# A nanobody against a LysR-type helix-turn-helix protein

How can a binder cover exposed nonpolar side chains while accommodating the charges around them? That problem was posed by a largely helical site on an HTH LysR-type domain-containing protein from a Clostridiales bacterium. All structures and effects described here came from computation, and none was confirmed by experiment.

Target sequence: MYTKVRVTLRNDDCEHEGHGFGRGIELLLAGVERHGSLNRAAKEMGMAYSKAWRIIKQAEEEFHIELLSRDGPHGSTLTEEGRVLFGRYVEMLHAAEQGALAVFDKYYKDIR

Starting nanobody: EVQLVESGGGLVQAGGSLRLSCVASGITGMYHREAWYRQPPGNERDWVATIYLFVKYYADSVKGRFTVSRDNAKNTLYLQMNSLEPEDTATYYCWDDLYDIWGQGTLVTVSS

This is the structural model for those sequences.
């Protein structure tokens, strides 16, 4: 038995259609940070480039920030705001995981 | 097959330093979250430090003494441990979020 945690950031002025900032955007931004390319990040996730772009734009609209800036035809880098939001997301994920593990260990640690 | 192998553990006097290594094999890409945990003798496995690209954080008990880092060319995760104390005695494990795998651990013993 084990536990896994997912975190999604939402903007409360966003209606029902927003998807927020979750695992998909986390992985896309991490891929862009590594490769300087949204296309390569999407390929590593098995995702079409057009879908990756739509996901990013939807999050940018929800949070009223730019996550990526252009660096050539398919080149991209994280904006300063993008790096801050990514870091805050990762910190929130860590905190949620530690909280869940504390409760899990209380009840299920001996199950192995 | 994806594997993590820790090394660099040993016996050290209080106040000393050690650097642990975690070599990953069978892993492609380097944008996943990785962490160090430790398990003191007869105790639970505790989180020590996390690295995810430009994001790093530490358990309060090791802040200022331990530094996590990564050499992407060698696909190796490091833990630099300075100002070691007897309570740092534990088996140290590395963990990779993307594959949800653990190494077999390396023992660190800090003598007073």
């Amino acid at each position: 038995m084990y536990t896994k945690v997912r975190v999604t950031l939402r903007n409360d002025d966003c209606e029902h259609e927003g998807h927020g900032f979750g695992r998909g955007i986390e992985l896309l931004l991490a891929g862009v940070e590594r490769h300087g390319s949204l296309n390569r990040a999407a390929k590593e996730m098995g995702m079409a480039y057009s879908k990756a772009w739509r996901i990013i734009k939807q999050a940018e609209e929800e949070f009223h920030i730019e996550l990526l800036s252009r660096d050539g035809p398919h080149g991209s880098t994280l904006t300063e705001e993008g790096r801050v939001l990514f870091g805050r997301y990762v910190e929130m994920l860590h905190a949620a995981e530690q909280g869940a593990l504390a409760v899990f260990d209380k009840y299920y640690k001996d199950i192995r | 097959e994806v594997q993590l192998v820790e090394s660099g553990g040993g016996l050290v006097q209080a106040g000393g330093s050690l650097r642990l290594s975690c070599v990953a094999s069978g892993i492609t890409g380097m944008y996943h979250r990785e962490a160090w945990y430790r398990q003191p003798p007869g105790n639970e496995r505790d989180w020590v430090a996390t690295i995810y690209l430009f994001v790093k954080y530490y358990a309060d008990s090791v802040k200022g003494r331990f530094t996590v880092s990564r050499d992407n060319a060698k696909n190796t995760l490091y833990l630099q441990m300075n100002s070691l104390e007897p309570e740092d005695t534990a088996t140290y494990y590395c963990w990779d979020d993307l594959y949800d795998i653990w190494g077999q651990g390396t023992l660190v013993t800090v003598s007073s």

Residues were numbered sequentially along each chain, without an antibody numbering scheme. Every mutation was in the nanobody, and each candidate was compared with the reference, the best design up to that point.

## 1. Position 52

Mutating tyrosine 52 to arginine, in CDR2, was predicted to be strongly deleterious. The tyrosine had hydrogen-bonded to target Glu26 and packed against it, Ala30, Phe86 and Val90. Arginine formed salt bridges with target Glu26 and Glu97 but left Ala30 and Phe86. Charge pairing apparently could not replace the ring's fit.

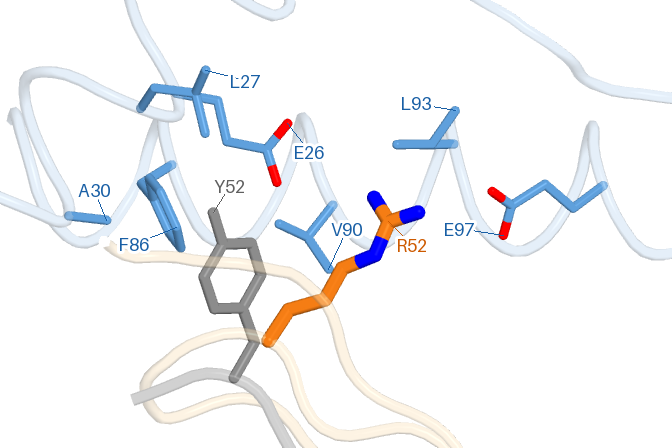
Tyrosine 52 to arginine near target Glu26, Ala30, Phe86 and Glu97, with the old side chain gray, the new one orange and target residues blue. Dashes in these pictures mark polar contacts in a single prediction; only those that persist from model to model count as bonds in the text.

## 2. Positions 33, 52, 97 and 100

Predicted affinity was much lower with arginine 33 to tyrosine, tyrosine 52 to phenylalanine, and aspartates 97 and 100 to glutamate. The nanobody lost its salt bridges from position 33 to target Glu97 and from position 97 to target Arg23. Phe52, lacking a hydroxyl, retained only target Phe86 and Val90, while Tyr33 took over hydrogen bonding to Glu26. No single cause could be isolated.

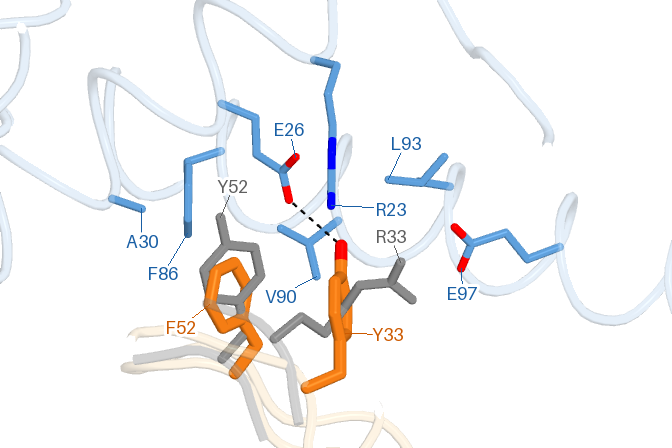
Tyrosine 52 to phenylalanine and arginine 33 to tyrosine near target Glu26, Phe86 and Glu97.

## 3. Positions 30, 31, 97 and 98

Together, methionine 30 to tryptophan, tyrosine 31 to aspartate, aspartate 97 to tryptophan and leucine 98 to aspartate were expected to reduce affinity. Asp31 paired with target Arg34 but gave up the tyrosine's packing on target Ala30 and Glu44. Trp97 exchanged the Arg23 salt bridge for packing on target Glu97. The other two new residues found no stable partner.

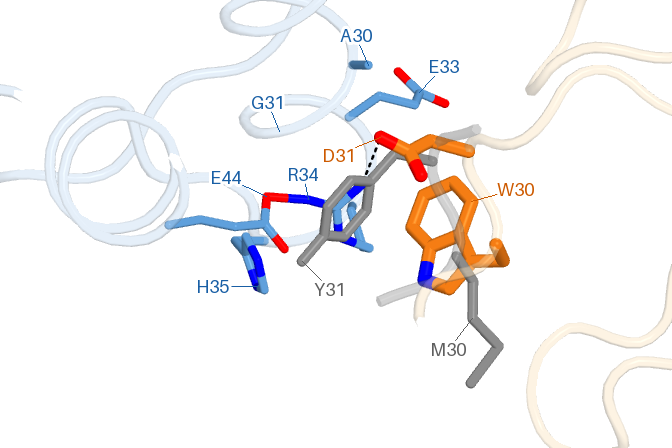
Tyrosine 31 to aspartate and methionine 30 to tryptophan near target Ala30, Arg34 and Glu44.

## 4. Positions 33, 50, 53 and 97

Arginine 33 to asparagine, threonine 50 to isoleucine, leucine 53 to proline and aspartate 97 to threonine had a strongly negative predicted effect. The complex could not be modelled reliably. Removing two salt-bridging residues may have contributed, as may replacing Leu53, which had rested on target Ala30, Glu33 and Phe86.

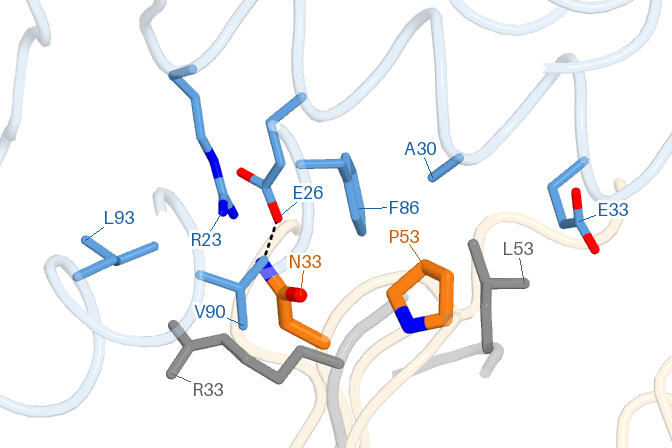
Leucine 53 to proline and arginine 33 to asparagine near target Ala30, Glu33 and Phe86.

## 5. Position 52

Tyrosine 52 to leucine was predicted to be highly damaging. Leucine still packed against target Glu26, Phe86 and Val90, but lost Ala30 and could not donate a hydrogen bond. Hydrophobicity alone seemed insufficient here.

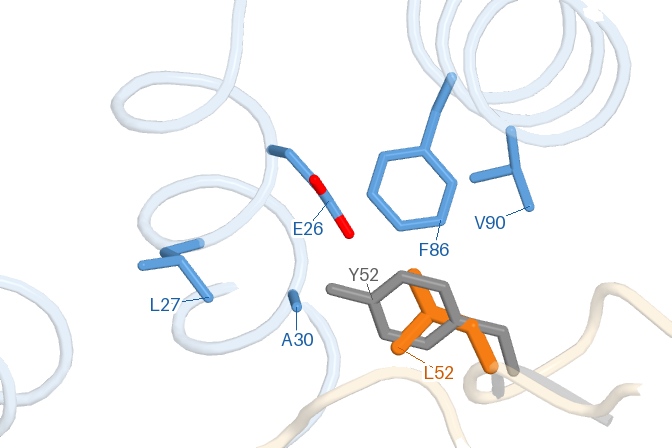
Tyrosine 52 to leucine near target Glu26, Ala30, Phe86 and Val90.

## 6. Positions 31, 33, 52 and 55

This candidate combined tyrosine 31 to alanine, arginine 33 to aspartate, tyrosine 52 to valine and valine 55 to leucine, and its predicted affinity was far lower. No dependable binding geometry emerged. Plausible liabilities included the removal of two rings and the reversal of the charge that had paired with target Glu97.

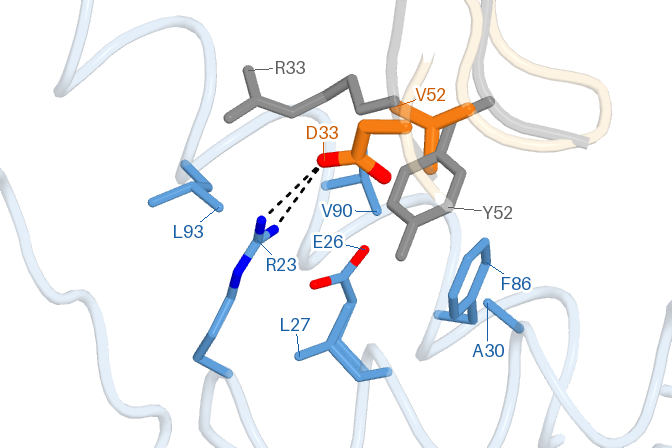
Tyrosine 52 to valine and arginine 33 to aspartate near target Glu26, Phe86 and Leu93.

## 7. Position 52

Tyrosine 52 to isoleucine was expected to reduce affinity sharply. The branched side chain kept target Phe86 and Val90 but lost Glu26 and Ala30, and nanobody Phe54 slipped off target Glu33 and Leu78. As with arginine and leucine, tyrosine's pairing of a flat ring with a hydroxyl was probably missed.

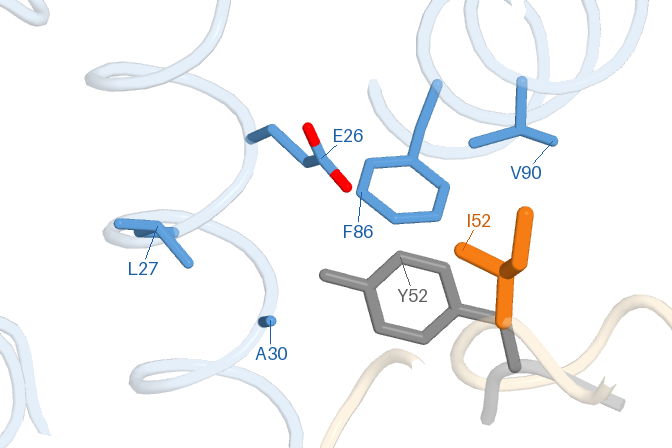
Tyrosine 52 to isoleucine near target Glu26, Ala30, Phe86 and Val90.

## 8. Position 57

Tyrosine 57 to proline, in CDR2, was predicted to be neutral. Packing against target Val90 and His94 disappeared, suggesting that this tyrosine had offered little net benefit. The starting design remained the reference.

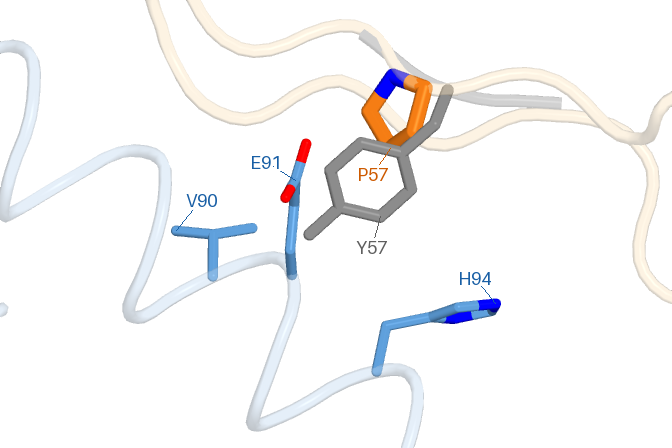
Tyrosine 57 to proline near target Val90, Glu91 and His94.

## 9. Positions 30, 31, 34 and 98

Changing methionine 30, tyrosine 31 and glutamate 34 to glutamine, along with leucine 98 to glutamate, was predicted to be beneficial. All four mutations entered the new reference.

Gln30 and Gln31 only grazed target Arg34, and Gln34 had no lasting contact. In CDR3, Glu98 brushed target Arg23, while Asp97 lost both its salt bridge to that arginine and its unfavorable proximity to target Glu26. Relief of repulsion may have helped, but the contacts offered no clear explanation.

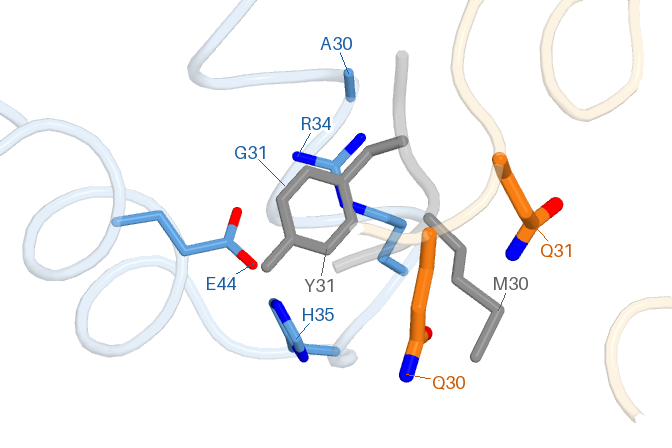
Tyrosine 31 and methionine 30 to glutamine near target Ala30, Arg34 and Glu44.

## 10. Position 54

The predicted effect of phenylalanine 54 to glycine was strongly negative. This CDR2 ring had lain against target Glu33, Leu78, Arg83 and Phe86, and glycine kept none of those contacts. The nanobody shifted and its Val55 left Phe86, suggesting that the ring had served as an anchor.

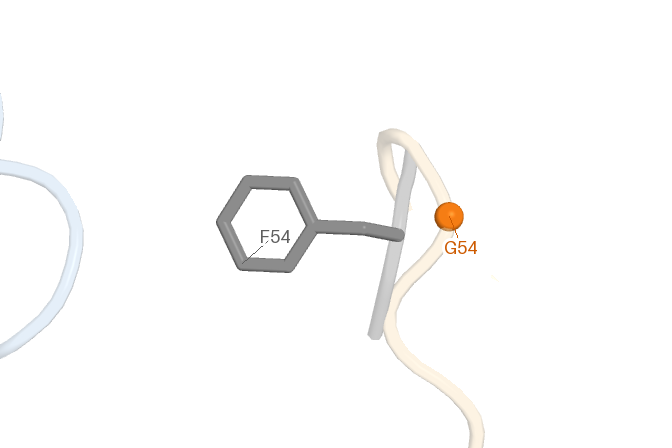
Phenylalanine 54 to glycine, with the old binder superposed on the new pose and no target residue near enough to draw.

## 11. Position 98

Predicted affinity was lower when glutamate 98 was returned to leucine. The light contact with target Arg23 vanished, and nanobody Asp97 again paired with that arginine, close to the like-charged Glu26. This reversal isolated a contribution from Glu98, plausibly through its negative charge near Arg23.

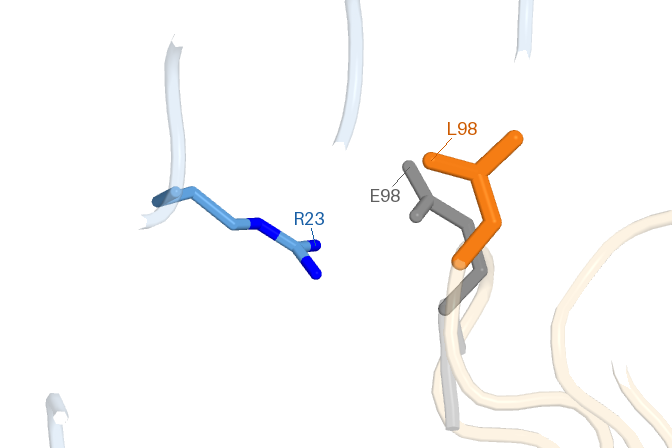
Glutamate 98 to leucine near target Arg23.

## 12. Positions 50, 53, 54 and 100

Threonine 50 to isoleucine, leucine 53 to glycine, phenylalanine 54 to asparagine and aspartate 100 to asparagine were jointly predicted to be severely deleterious. The nanobody's placement became uncertain. A likely contributor was the removal of two adjacent hydrophobic side chains, both of which had covered target Phe86.

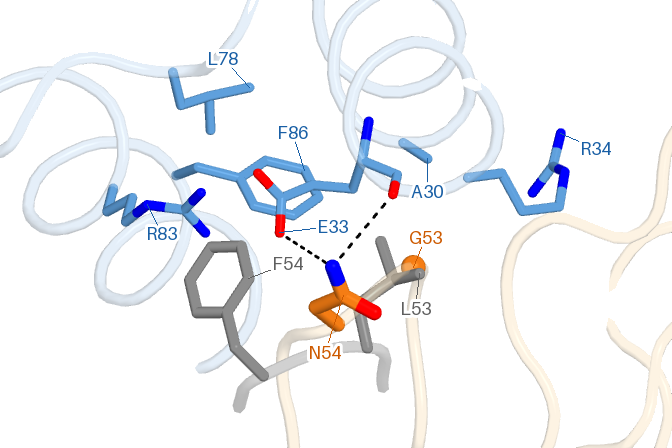
Phenylalanine 54 to asparagine and leucine 53 to glycine near target Glu33, Leu78 and Phe86.

## 13. Position 57

Tyrosine 57 to arginine was predicted to be tolerated, with essentially no change. Arginine formed a salt bridge with target Glu91 but abandoned Val90 and His94. The ion pair apparently offered no net advantage over the ring, and the reference kept its tyrosine.

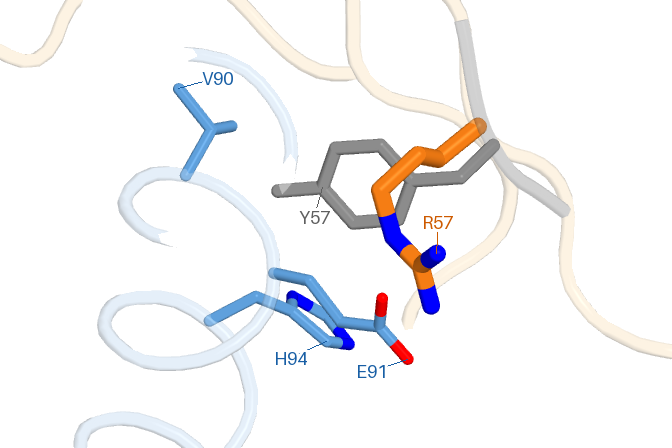
Tyrosine 57 to arginine near target Val90, Glu91 and His94.

## 14. Position 50

Threonine 50 to arginine, in CDR2, was expected to reduce affinity. Threonine had only skimmed target His94, whereas arginine packed against it, hydrogen-bonded to it and paired with target Glu97. However, nanobody Arg33 lost its packing on target Leu93, and nanobody Tyr37 its hydrogen bond to target Gln98. The longer, charged side chain may have disturbed its neighbors.

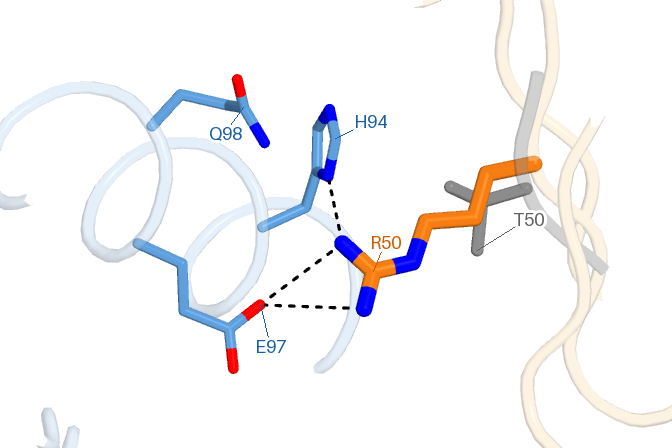
Threonine 50 to arginine near target His94, Glu97 and Gln98.

## 15. Positions 33, 57, 97 and 100

The combination of arginine 33 to lysine, tyrosine 57 to asparagine, aspartate 97 to tyrosine and aspartate 100 to valine had a negative predicted effect. Lys33 preserved the salt bridge to target Glu97 but not the packing on Leu93, and Asn57 made only glancing contact with target Val90 and Glu91. The two CDR3 mutations added little contact. Responsibility could not be apportioned.

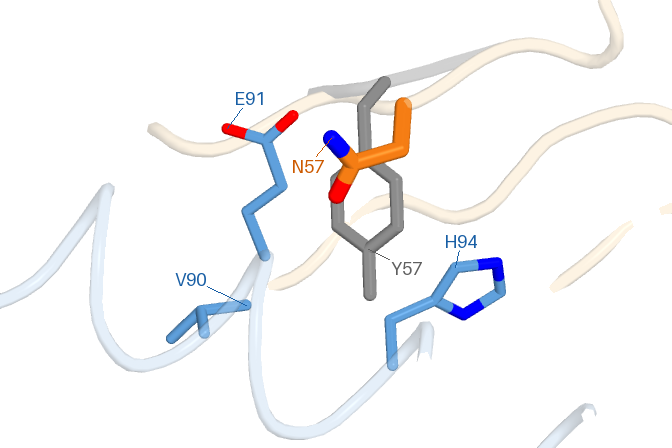
Tyrosine 57 to asparagine near target Val90, Glu91 and His94.

## 16. Position 54

With phenylalanine 54 to asparagine alone, predicted affinity was much lower. Like glycine, the small amide held none of the ring's contacts. The nanobody again moved, and its framework Glu44 lost a salt bridge to target Lys109. Both mutations pointed to a need for nonpolar bulk at position 54.

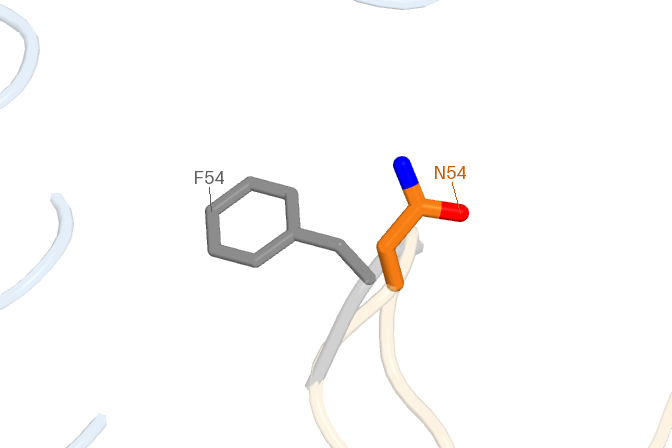
Phenylalanine 54 to asparagine, with the old binder overlaid on the new pose and no target residue within drawing range.

## 17. Position 57

Tyrosine 57 to leucine was expected to enhance affinity, and this candidate became the reference. Leucine packed against target Val90, Glu91 and His94, just as tyrosine had, so the contacts did not explain the gain. A compact aliphatic group may have fitted this helical surface better than the ring, while preserving packing that proline and arginine had surrendered.

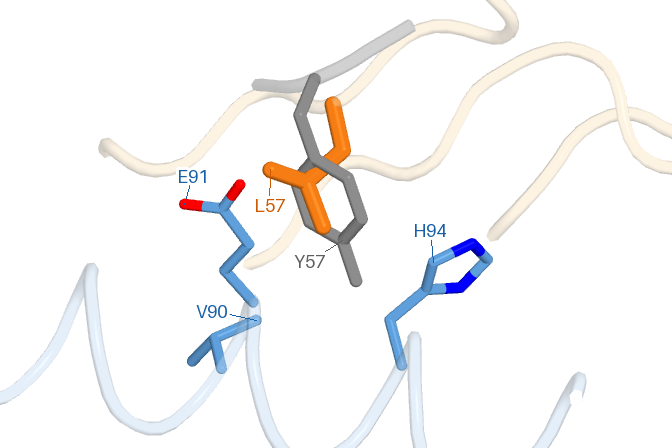
Tyrosine 57 to leucine near target Val90, Glu91 and His94.

## 18. Position 55

Valine 55 to tryptophan, in CDR2, was predicted to be very damaging. Valine had nestled against target Phe86, Gly87 and Val90. Tryptophan retained only Gly87, and nanobody Leu57 lost target Val90 and Glu91. The indole was probably too large for such a close approach to the helix.

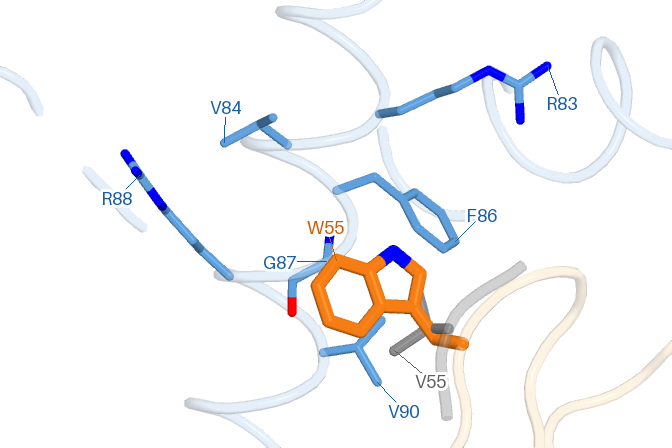
Valine 55 to tryptophan near target Phe86, Gly87 and Val90.

## 19. Positions 33, 50, 53 and 57

Arginine 33 to methionine, threonine 50 to tyrosine, leucine 53 to valine and leucine 57 to aspartate gave a far lower predicted affinity. Met33 could not form the salt bridge to target Glu97, and Asp57 made no persistent contact. Val53 kept leucine's partners and Tyr50 packed against target Val90 and His94, apparently without offsetting those losses.

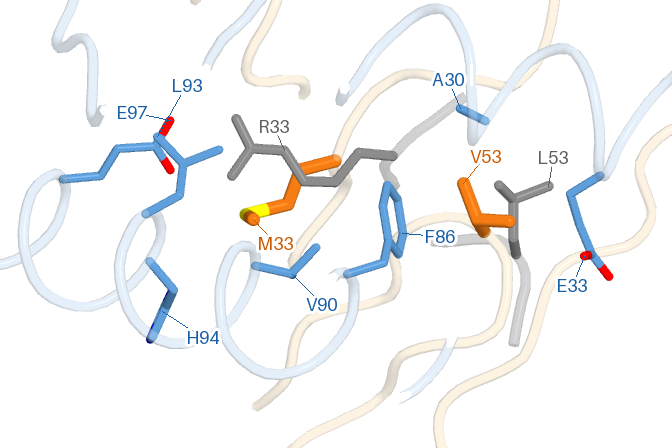
Leucine 53 to valine and arginine 33 to methionine near target Ala30, Phe86 and Glu97.

## The resulting design

The best design was candidate 17, which carried Gln30, Gln31, Gln34, Leu57 and Glu98. Its predicted affinity was far higher than that of the starting nanobody, and its interface was modelled with confidence.

Final nanobody: EVQLVESGGGLVQAGGSLRLSCVASGITGQQHRQAWYRQPPGNERDWVATIYLFVKLYADSVKGRFTVSRDNAKNTLYLQMNSLEPEDTATYYCWDDEYDIWGQGTLVTVSS

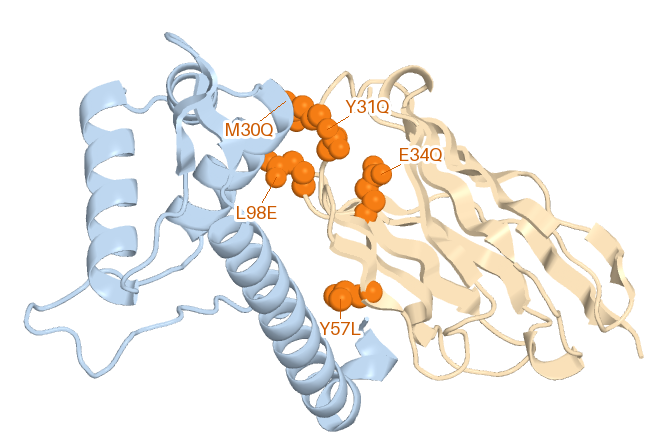
The final complex, with the target pale blue, the nanobody pale orange and side chains that differ from the start as orange spheres.

## What the predictions favored

The predictions favored a closely fitted, hydrophobic CDR2 around target Phe86 and Val90. Nanobody position 52 called for tyrosine, which combined packing with a hydrogen bond to target Glu26. Position 54 called for a large nonpolar group, here phenylalanine, against target Leu78, Arg83 and Phe86. Small valine suited position 55, and leucine was the best residue tried at the more permissive position 57. Leu53 also covered Phe86 but was never mutated alone.

Around this core, an acidic side chain was preferred to leucine at nanobody position 98, and in the final model Glu98 formed a salt bridge with target Arg23. Nanobody Arg33 paired with target Glu97 and packed on Leu93, although its importance was not tested separately.

The mutations to avoid were those that removed the rings at 52 or 54, put a bulky residue at 55, or placed arginine at 50. An added salt bridge was not enough to raise predicted affinity when existing packing was lost with it.